Interviewer: The target is a DUF503 domain-containing protein from Chloroflexota: MAVALLTLELYLPMNDSLKGKRGILKPLIAHLRKDFNVSVCEADAQDVLTRAVLEVVCVSQNSALAHRHLQDVARCVERWRGDAQLIDYTIEMLG

The starting design is a 91-residue minibinder: GKLRLIDLVANVDPEDNKLFVTLGFINEKGKRARVEDAFQIDPKNEDLSFRKAAEVLADQVERKLGEKLSKKEAEKIVEKALKEGLKKARQ

A model of the two together, with the target as the first chain:
């Protein structure tokens, strides 16, 4: 069993309110949960209008599968709509 | 310009000897990029497997960080990183 963490740093170029930020992030978070069966939360920058930090966690049979799983999530986010743009990400094996 | 490795995550699936790698790079302008892929490592010809993987990942680095990077030097850095990543993953 392996647990892995993906940290996503997002740029929201057209957002000008916290309500608007939730409207941008909610569809993305819902998509990741549904399509990849991962746990997702906004982990930092909650009060910053043009940036968001999401944390994504998965568990898999082994570390290679967990790593592959989060690579697929990052690739999905990289190709997402223009309202949230992936600036950077990191993958960390937790156990 | 100069390319520097800032992150390396590597895992090997023992069932099919497939290496999963995520690399983080930063250029001299401070722009960061992540590149990642999965590679079949041939145990009878690991050096060739690493050279082919380095070419694929170096192309990604060049596209994300810009035209100032020497492709040949990027391949050299990536190949070294892949070898280190595989060594770590086999521990």
């Amino acid at each position: 069993m392996a647990v892995a963490l993906l940290t996503l740093e997002l740029y929201l170029p057209m957002n000008d309110s916290l309500k608007g930020k939730r409207g941008i992030l909610k569809p993305l978070i819902a998509h990741l949960r549904k399509d990849f069966n991962v746990s997702v939360c906004e982990a930092d920058a909650q009060d910053v209008l043009t940036r968001a930090v999401l944390e994504v966690v998965c568990v898999s049979q082994n570390s290679a599968l967990a790593h592959r799983h989060l690579q697929d999530v990052a690739r999905c986010v990289e190709r997402w709509r223009g309202d949230a743009q992936l600036i950077d990400y990191t993958i960390e094996m937790l156990g | 310009g100069k390319l520097r490795l800032i992150d390396l995550v590597a895992n090997v699936d023992p069932e099919d000897n497939k290496l999963f790698v995520t690399l983080g790079f930063i250029n001299e302008k401070g722009k960061r990029a992540r590149v990642e892929d999965a590679f079949q490592i041939d145990p009878k010809n690991e050096d060739l497997s690493f050279r082919k993987a380095a070419e694929v990942l170096a192309d990604q680095v060049e596209r994300k960080l810009g035209e100032k990077l020497s492709k040949k030097e990027a391949e050299k850095i990536v190949e070294k990183a892949l070898k280190e990543g595989l060594k770590k993953a086999r521990q």

Where do they meet?

Designer: Three binder strands lie against the target's helix from S63 to E78 and its strand around Y89. Binder V9, N11, F20 and T22 surround target H67, while binder R32, R34, E36 and K64 form salt bridges. These structures are computed, and every verdict on binding comes from a prediction of the interface, not a measurement.

Interviewer: What does the binder mutation T22H do in the second strand?

Designer: Predicted affinity decreases sharply. Threonine hydrogen-bonds to target H67 and Q71, and the larger ring probably cannot fit there. The variant has no reliable pose to confirm that.

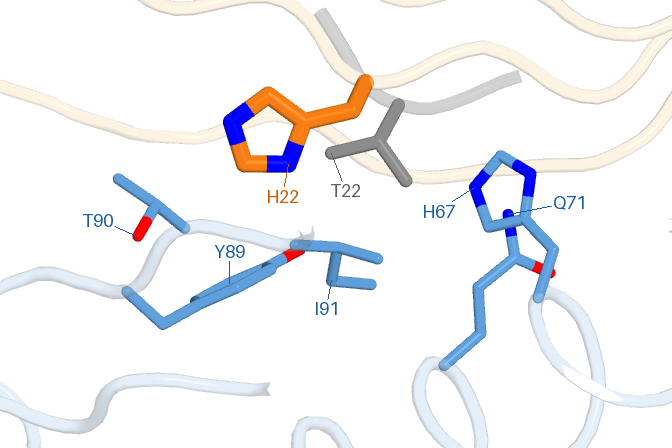
T22H overlaid on the earlier pose near target H67 and Q71, with the old side chain gray, the new one orange and target residues blue. Here and below, any dashes link polar atoms that lie close in one sampled model; some don't hold up in repeat predictions, and the text doesn't count them.

Interviewer: And T22D, with E36H in the third strand?

Designer: The pair is predicted to be neutral. Position 22 trades its hydrogen bonds for one to target I91's backbone. Position 36 loses its salt bridge to target R75 but rests against target Y89 and bonds to its backbone. Gains may offset losses, and the starting design stays.

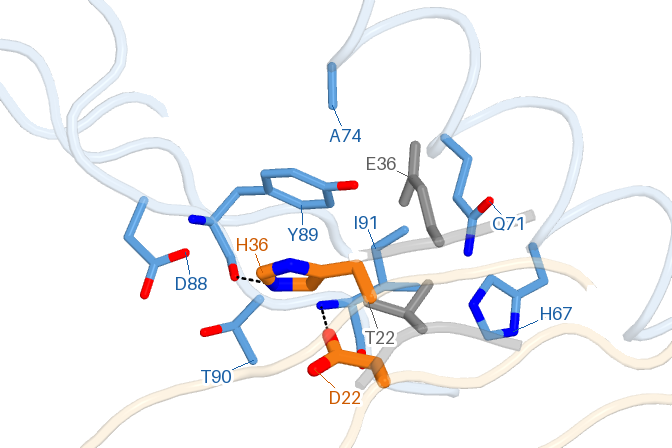
T22D and E36H with target H67, Q71, Y89 and I91.

Interviewer: What if E36H comes with N11Y, in the first strand?

Designer: That ranks far worse, with no dependable placement. N11 fits against target S63, A64 and H67, where tyrosine may be too bulky, though this round does not isolate it.

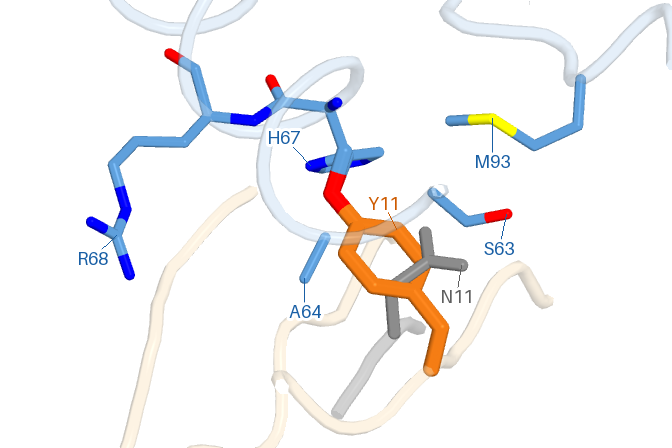
N11Y with target S63, A64 and H67.

Interviewer: How about A10G and F20Y, in the first and second strands?

Designer: Computed binding goes up greatly, making this the best design so far. Tyrosine keeps phenylalanine's packing on target A64, H67 and R68 while adding a hydroxyl, and position 10 only grazes H67 either way. The contacts don't explain the gain or say which mutation supplies it. Both carry forward.

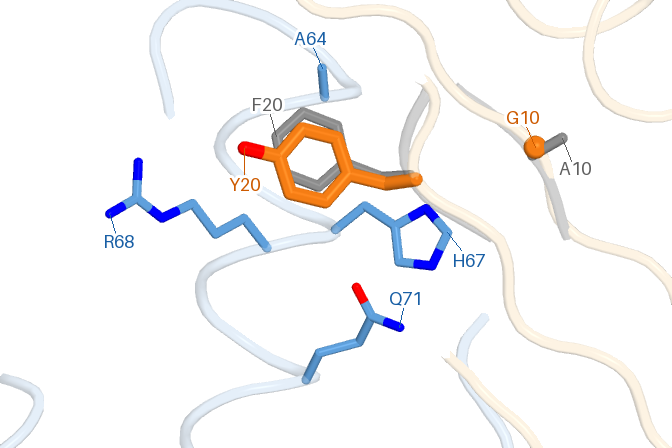
A10G and F20Y with target A64, H67 and R68.

Interviewer: What happens with V9A, in the first strand?

Designer: It is predicted to be strongly deleterious. Valine sits against target H67, and alanine leaves the pose uncertain. The branched side chain probably provides packing that a methyl group cannot.

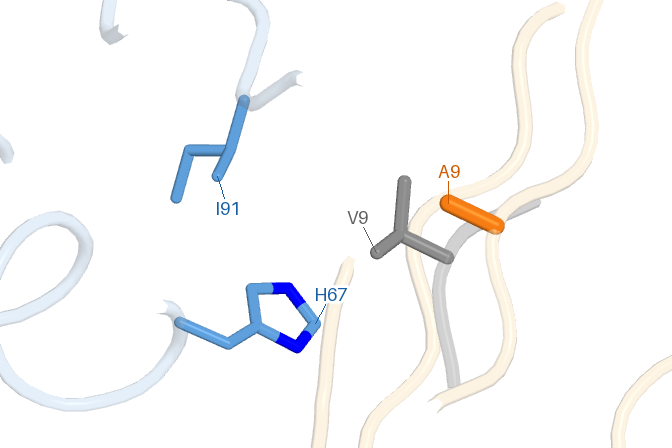
V9A with target H67 and I91.

Interviewer: And N11D, V12F and E36H together?

Designer: They rank worse. Aspartate keeps the hydrogen bonds to target S63 and H67, and position 12 stays peripheral. Histidine again exchanges target R75 for Y89, while binder T22 loses its bond to target Q71. Those losses or the new charge at 11 could be responsible.

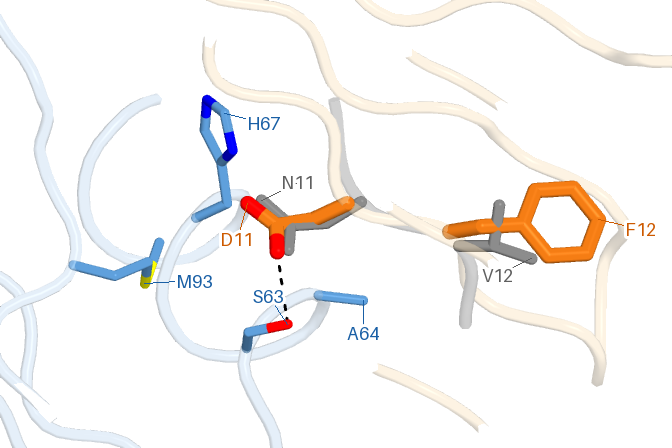
N11D and V12F with target S63, A64 and H67.

Interviewer: What about D13F in the first strand and D37E in the third?

Designer: Predicted affinity decreases steeply, and no clear pose emerges. D13 only brushes target A64 and L65, as D37 does target Q71, so the contacts offer little explanation.

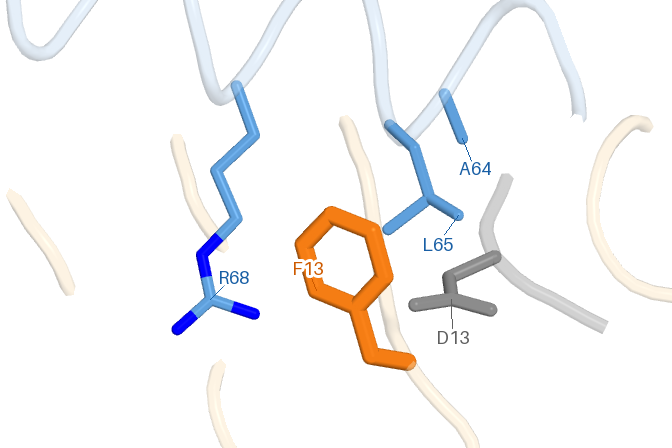
D13F with target A64, L65 and R68.

Interviewer: How do D7S and N11Q fare in the first strand?

Designer: The variant is expected to be a much weaker binder, and its placement is unresolved. D7 hardly reaches target T90 and I91, whereas N11 bonds to target S63 and H67. Glutamine's extra length may spoil that fit, but either mutation could matter.

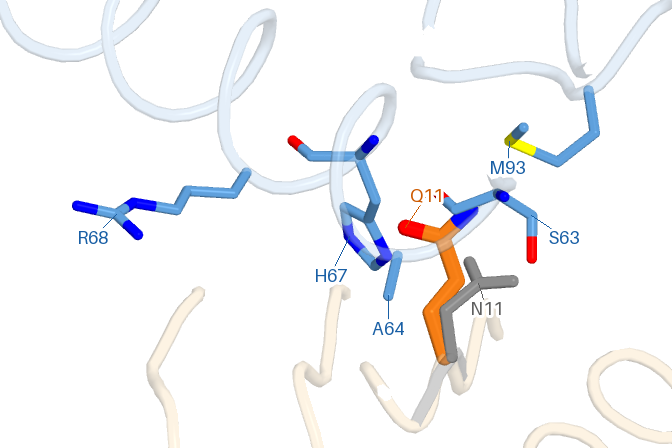
N11Q overlaid on the earlier pose, with target S63, A64 and H67.

Interviewer: And G10L with Y20E?

Designer: Computed binding goes down a long way, with no trustworthy pose. Glutamate removes the ring lying on target A64, H67 and R68, and leucine adds bulk near H67. Both are plausible causes.

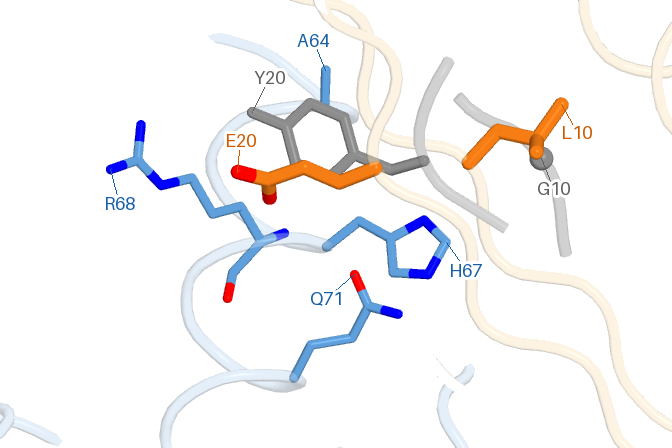
G10L and Y20E overlaid on the earlier pose, with target A64, H67 and R68.

Interviewer: What does Y20T do alone?

Designer: It ranks far worse and cannot be placed reliably. Threonine suits a strand and retains a hydroxyl, but is probably too short to cover the target helix as the ring does.

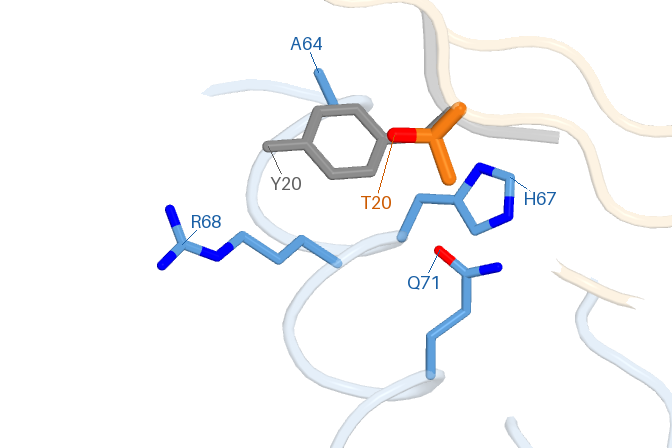
Y20T overlaid on the earlier pose, with target A64, H67 and R68.

Interviewer: What about D13L, third-strand R32V and first-helix K64A?

Designer: Together they are predicted to be highly deleterious, leaving no settled pose. In the best design so far, R32 pairs with target E9 and D88, and K64 with target E78. Removing those positive charges may cost more than changing the peripheral D13.

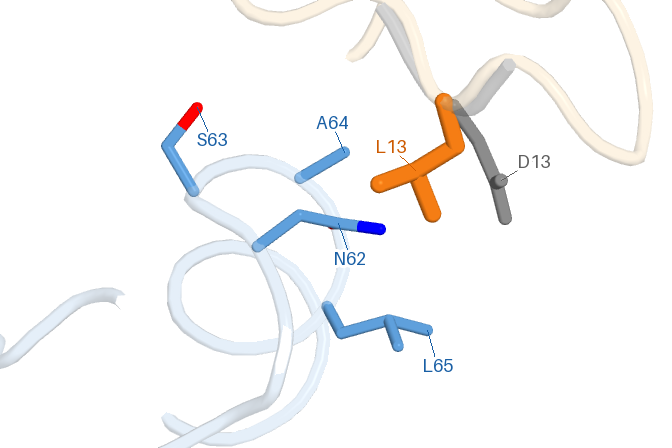
D13L overlaid on the earlier pose, with target N62, A64 and L65.

Interviewer: And D13M, Y20A and R32K?

Designer: Predicted affinity decreases greatly, and the pose is uncertain. Lysine preserves the charge facing target D88, but alanine strips away the ring on the target helix. That makes Y20A a likely contributor, though it isn't isolated.

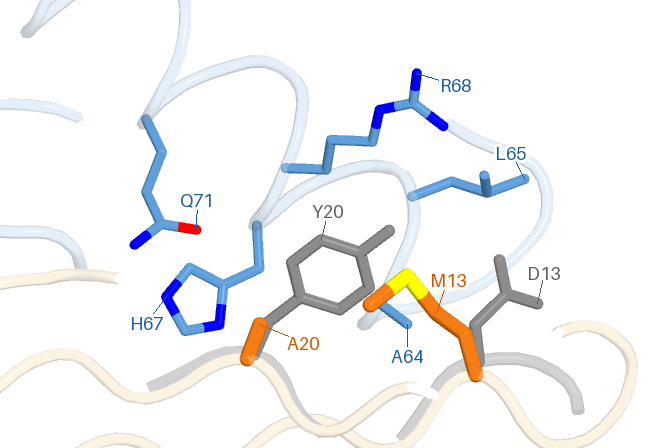
Y20A and D13M overlaid on the earlier pose, with target A64, L65, H67 and R68.

Interviewer: How does Y20H do with K88I, in the binder's second helix?

Designer: It ranks worse. The binder adopts a different pose in which neither new residue keeps steady contact. K88 only skims target S63 and M93 beforehand, so the smaller, more polar ring at 20 may be the greater problem.

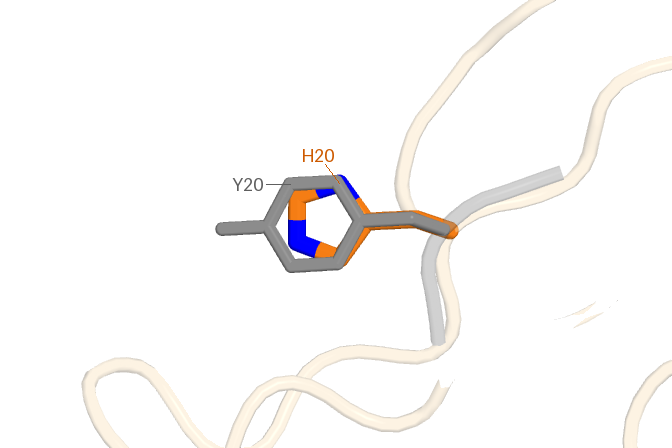
Y20H, with the old binder overlaid on the new pose.

Interviewer: What comes of D7E with V12F?

Designer: Computed binding goes down sharply, without a credible pose. D7 and V12 make only glancing contact, near target I91 and A64 respectively, so the interface does not account for the drop.

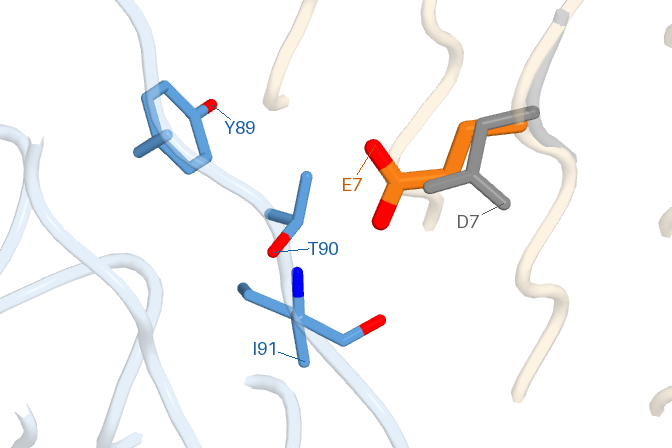
D7E overlaid on the earlier pose, with target Y89, T90 and I91.

Interviewer: And R32E by itself?

Designer: A much weaker binder is expected. Arginine bridges to target E9 and D88, and glutamate would presumably repel both, although the variant's placement is unclear.

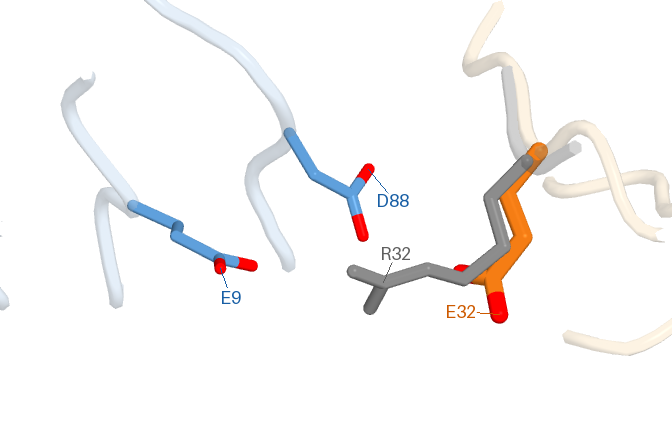
R32E with target E9 and D88.

Interviewer: What about N11T, with R34K and E36G in the third strand?

Designer: Predicted affinity increases, and all three join the best design so far. Threonine gives up the hydrogen bond to target S63, keeps the one to H67 and adds packing on M93, perhaps through its methyl group. Lysine retains the salt bridge to target D88 and the bond to Y89's backbone. Glycine replaces the salt bridge to target R75 with a backbone hydrogen bond. No single mutation can take the credit.

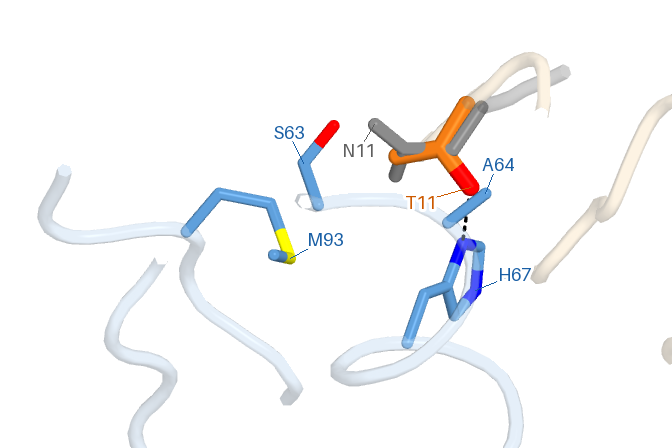
N11T with target S63, A64, H67 and M93.

Interviewer: What does D7H do?

Designer: It is predicted to be beneficial and carries forward. Aspartate scarcely meets target T90, whereas histidine hydrogen-bonds to target I91's backbone, plausibly helped by its reach and its ability to donate as well as accept. Binder V9 also gains packing on target M93, and binder V21 regains a backbone bond to target Q71 that the previous round removes.

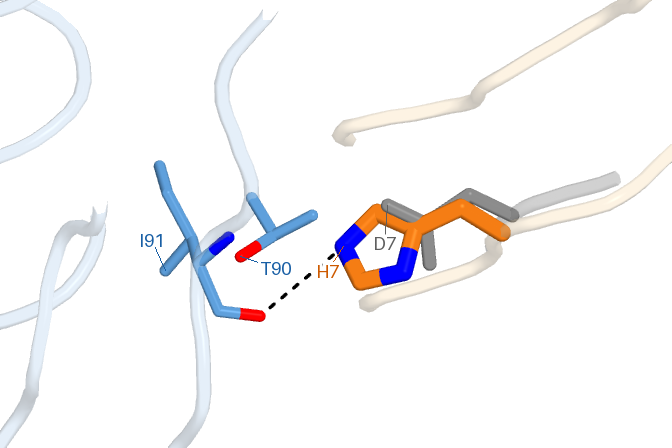
D7H with target T90 and I91.

Interviewer: And Y20W?

Designer: Computed binding goes down. Tryptophan still lies on target H67 and R68 but loses A64, suggesting that the larger ring fits less well. New packing by binder P14 on target N62 and binder K88 on target M93 apparently does not compensate.

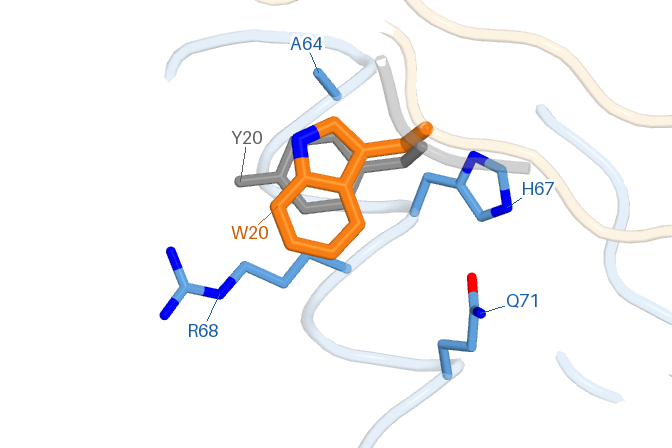
Y20W with target A64, H67 and R68.

Interviewer: How about T11V with R32E?

Designer: That ranks far worse, with no convincing pose. Valine lacks the hydroxyl that bonds to target H67, and glutamate reverses the charge facing target D88. R32E alone is already predicted to be very deleterious, so valine's share is unknown.

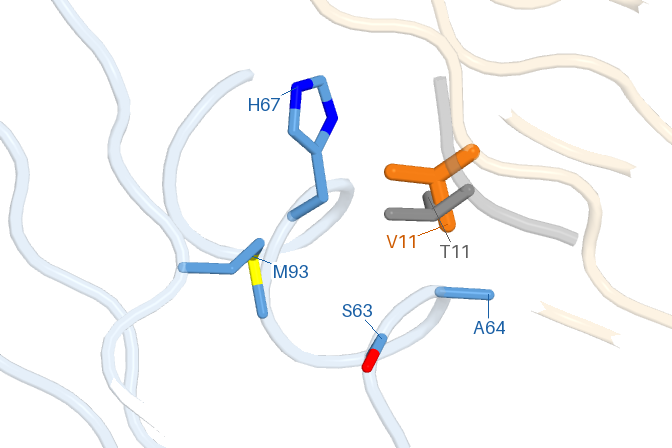
T11V with target S63, A64, H67 and M93.

Interviewer: Which design is best overall?

Designer: The one carrying D7H, A10G, N11T, F20Y, R34K and E36G, which ranks far better than the start and has a confidently predicted interface: GKLRLIHLVGTVDPEDNKLYVTLGFINEKGKRAKVGDAFQIDPKNEDLSFRKAAEVLADQVERKLGEKLSKKEAEKIVEKALKEGLKKARQ

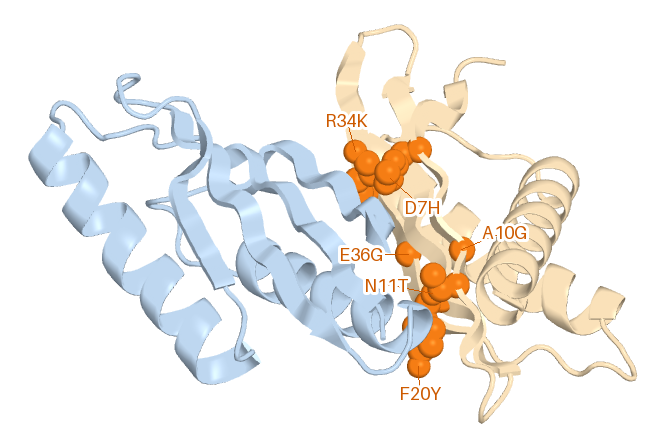
The final complex, with the target pale blue, the binder pale orange and side chains that differ from the start as orange spheres.

Interviewer: What does this target want from a binder?

Designer: The predictions favor a close fit around target H67: valine at binder position 9, a small polar residue such as threonine at 11, tyrosine at 20 and a compact hydrogen-bonding side chain at 22. They favor histidine at 7 to reach the target strand's backbone, and positive charges at 32 and 34 facing target D88. The best design also has lysine at 64 facing target E78, aspartate at 13 and glycines at 10 and 36, though none of these is tested alone.

They disfavor trimming position 9, placing a negative charge at 32, and replacing the tyrosine at 20 with something smaller or with tryptophan. Bulk at 22, and probably at 11, is also best avoided.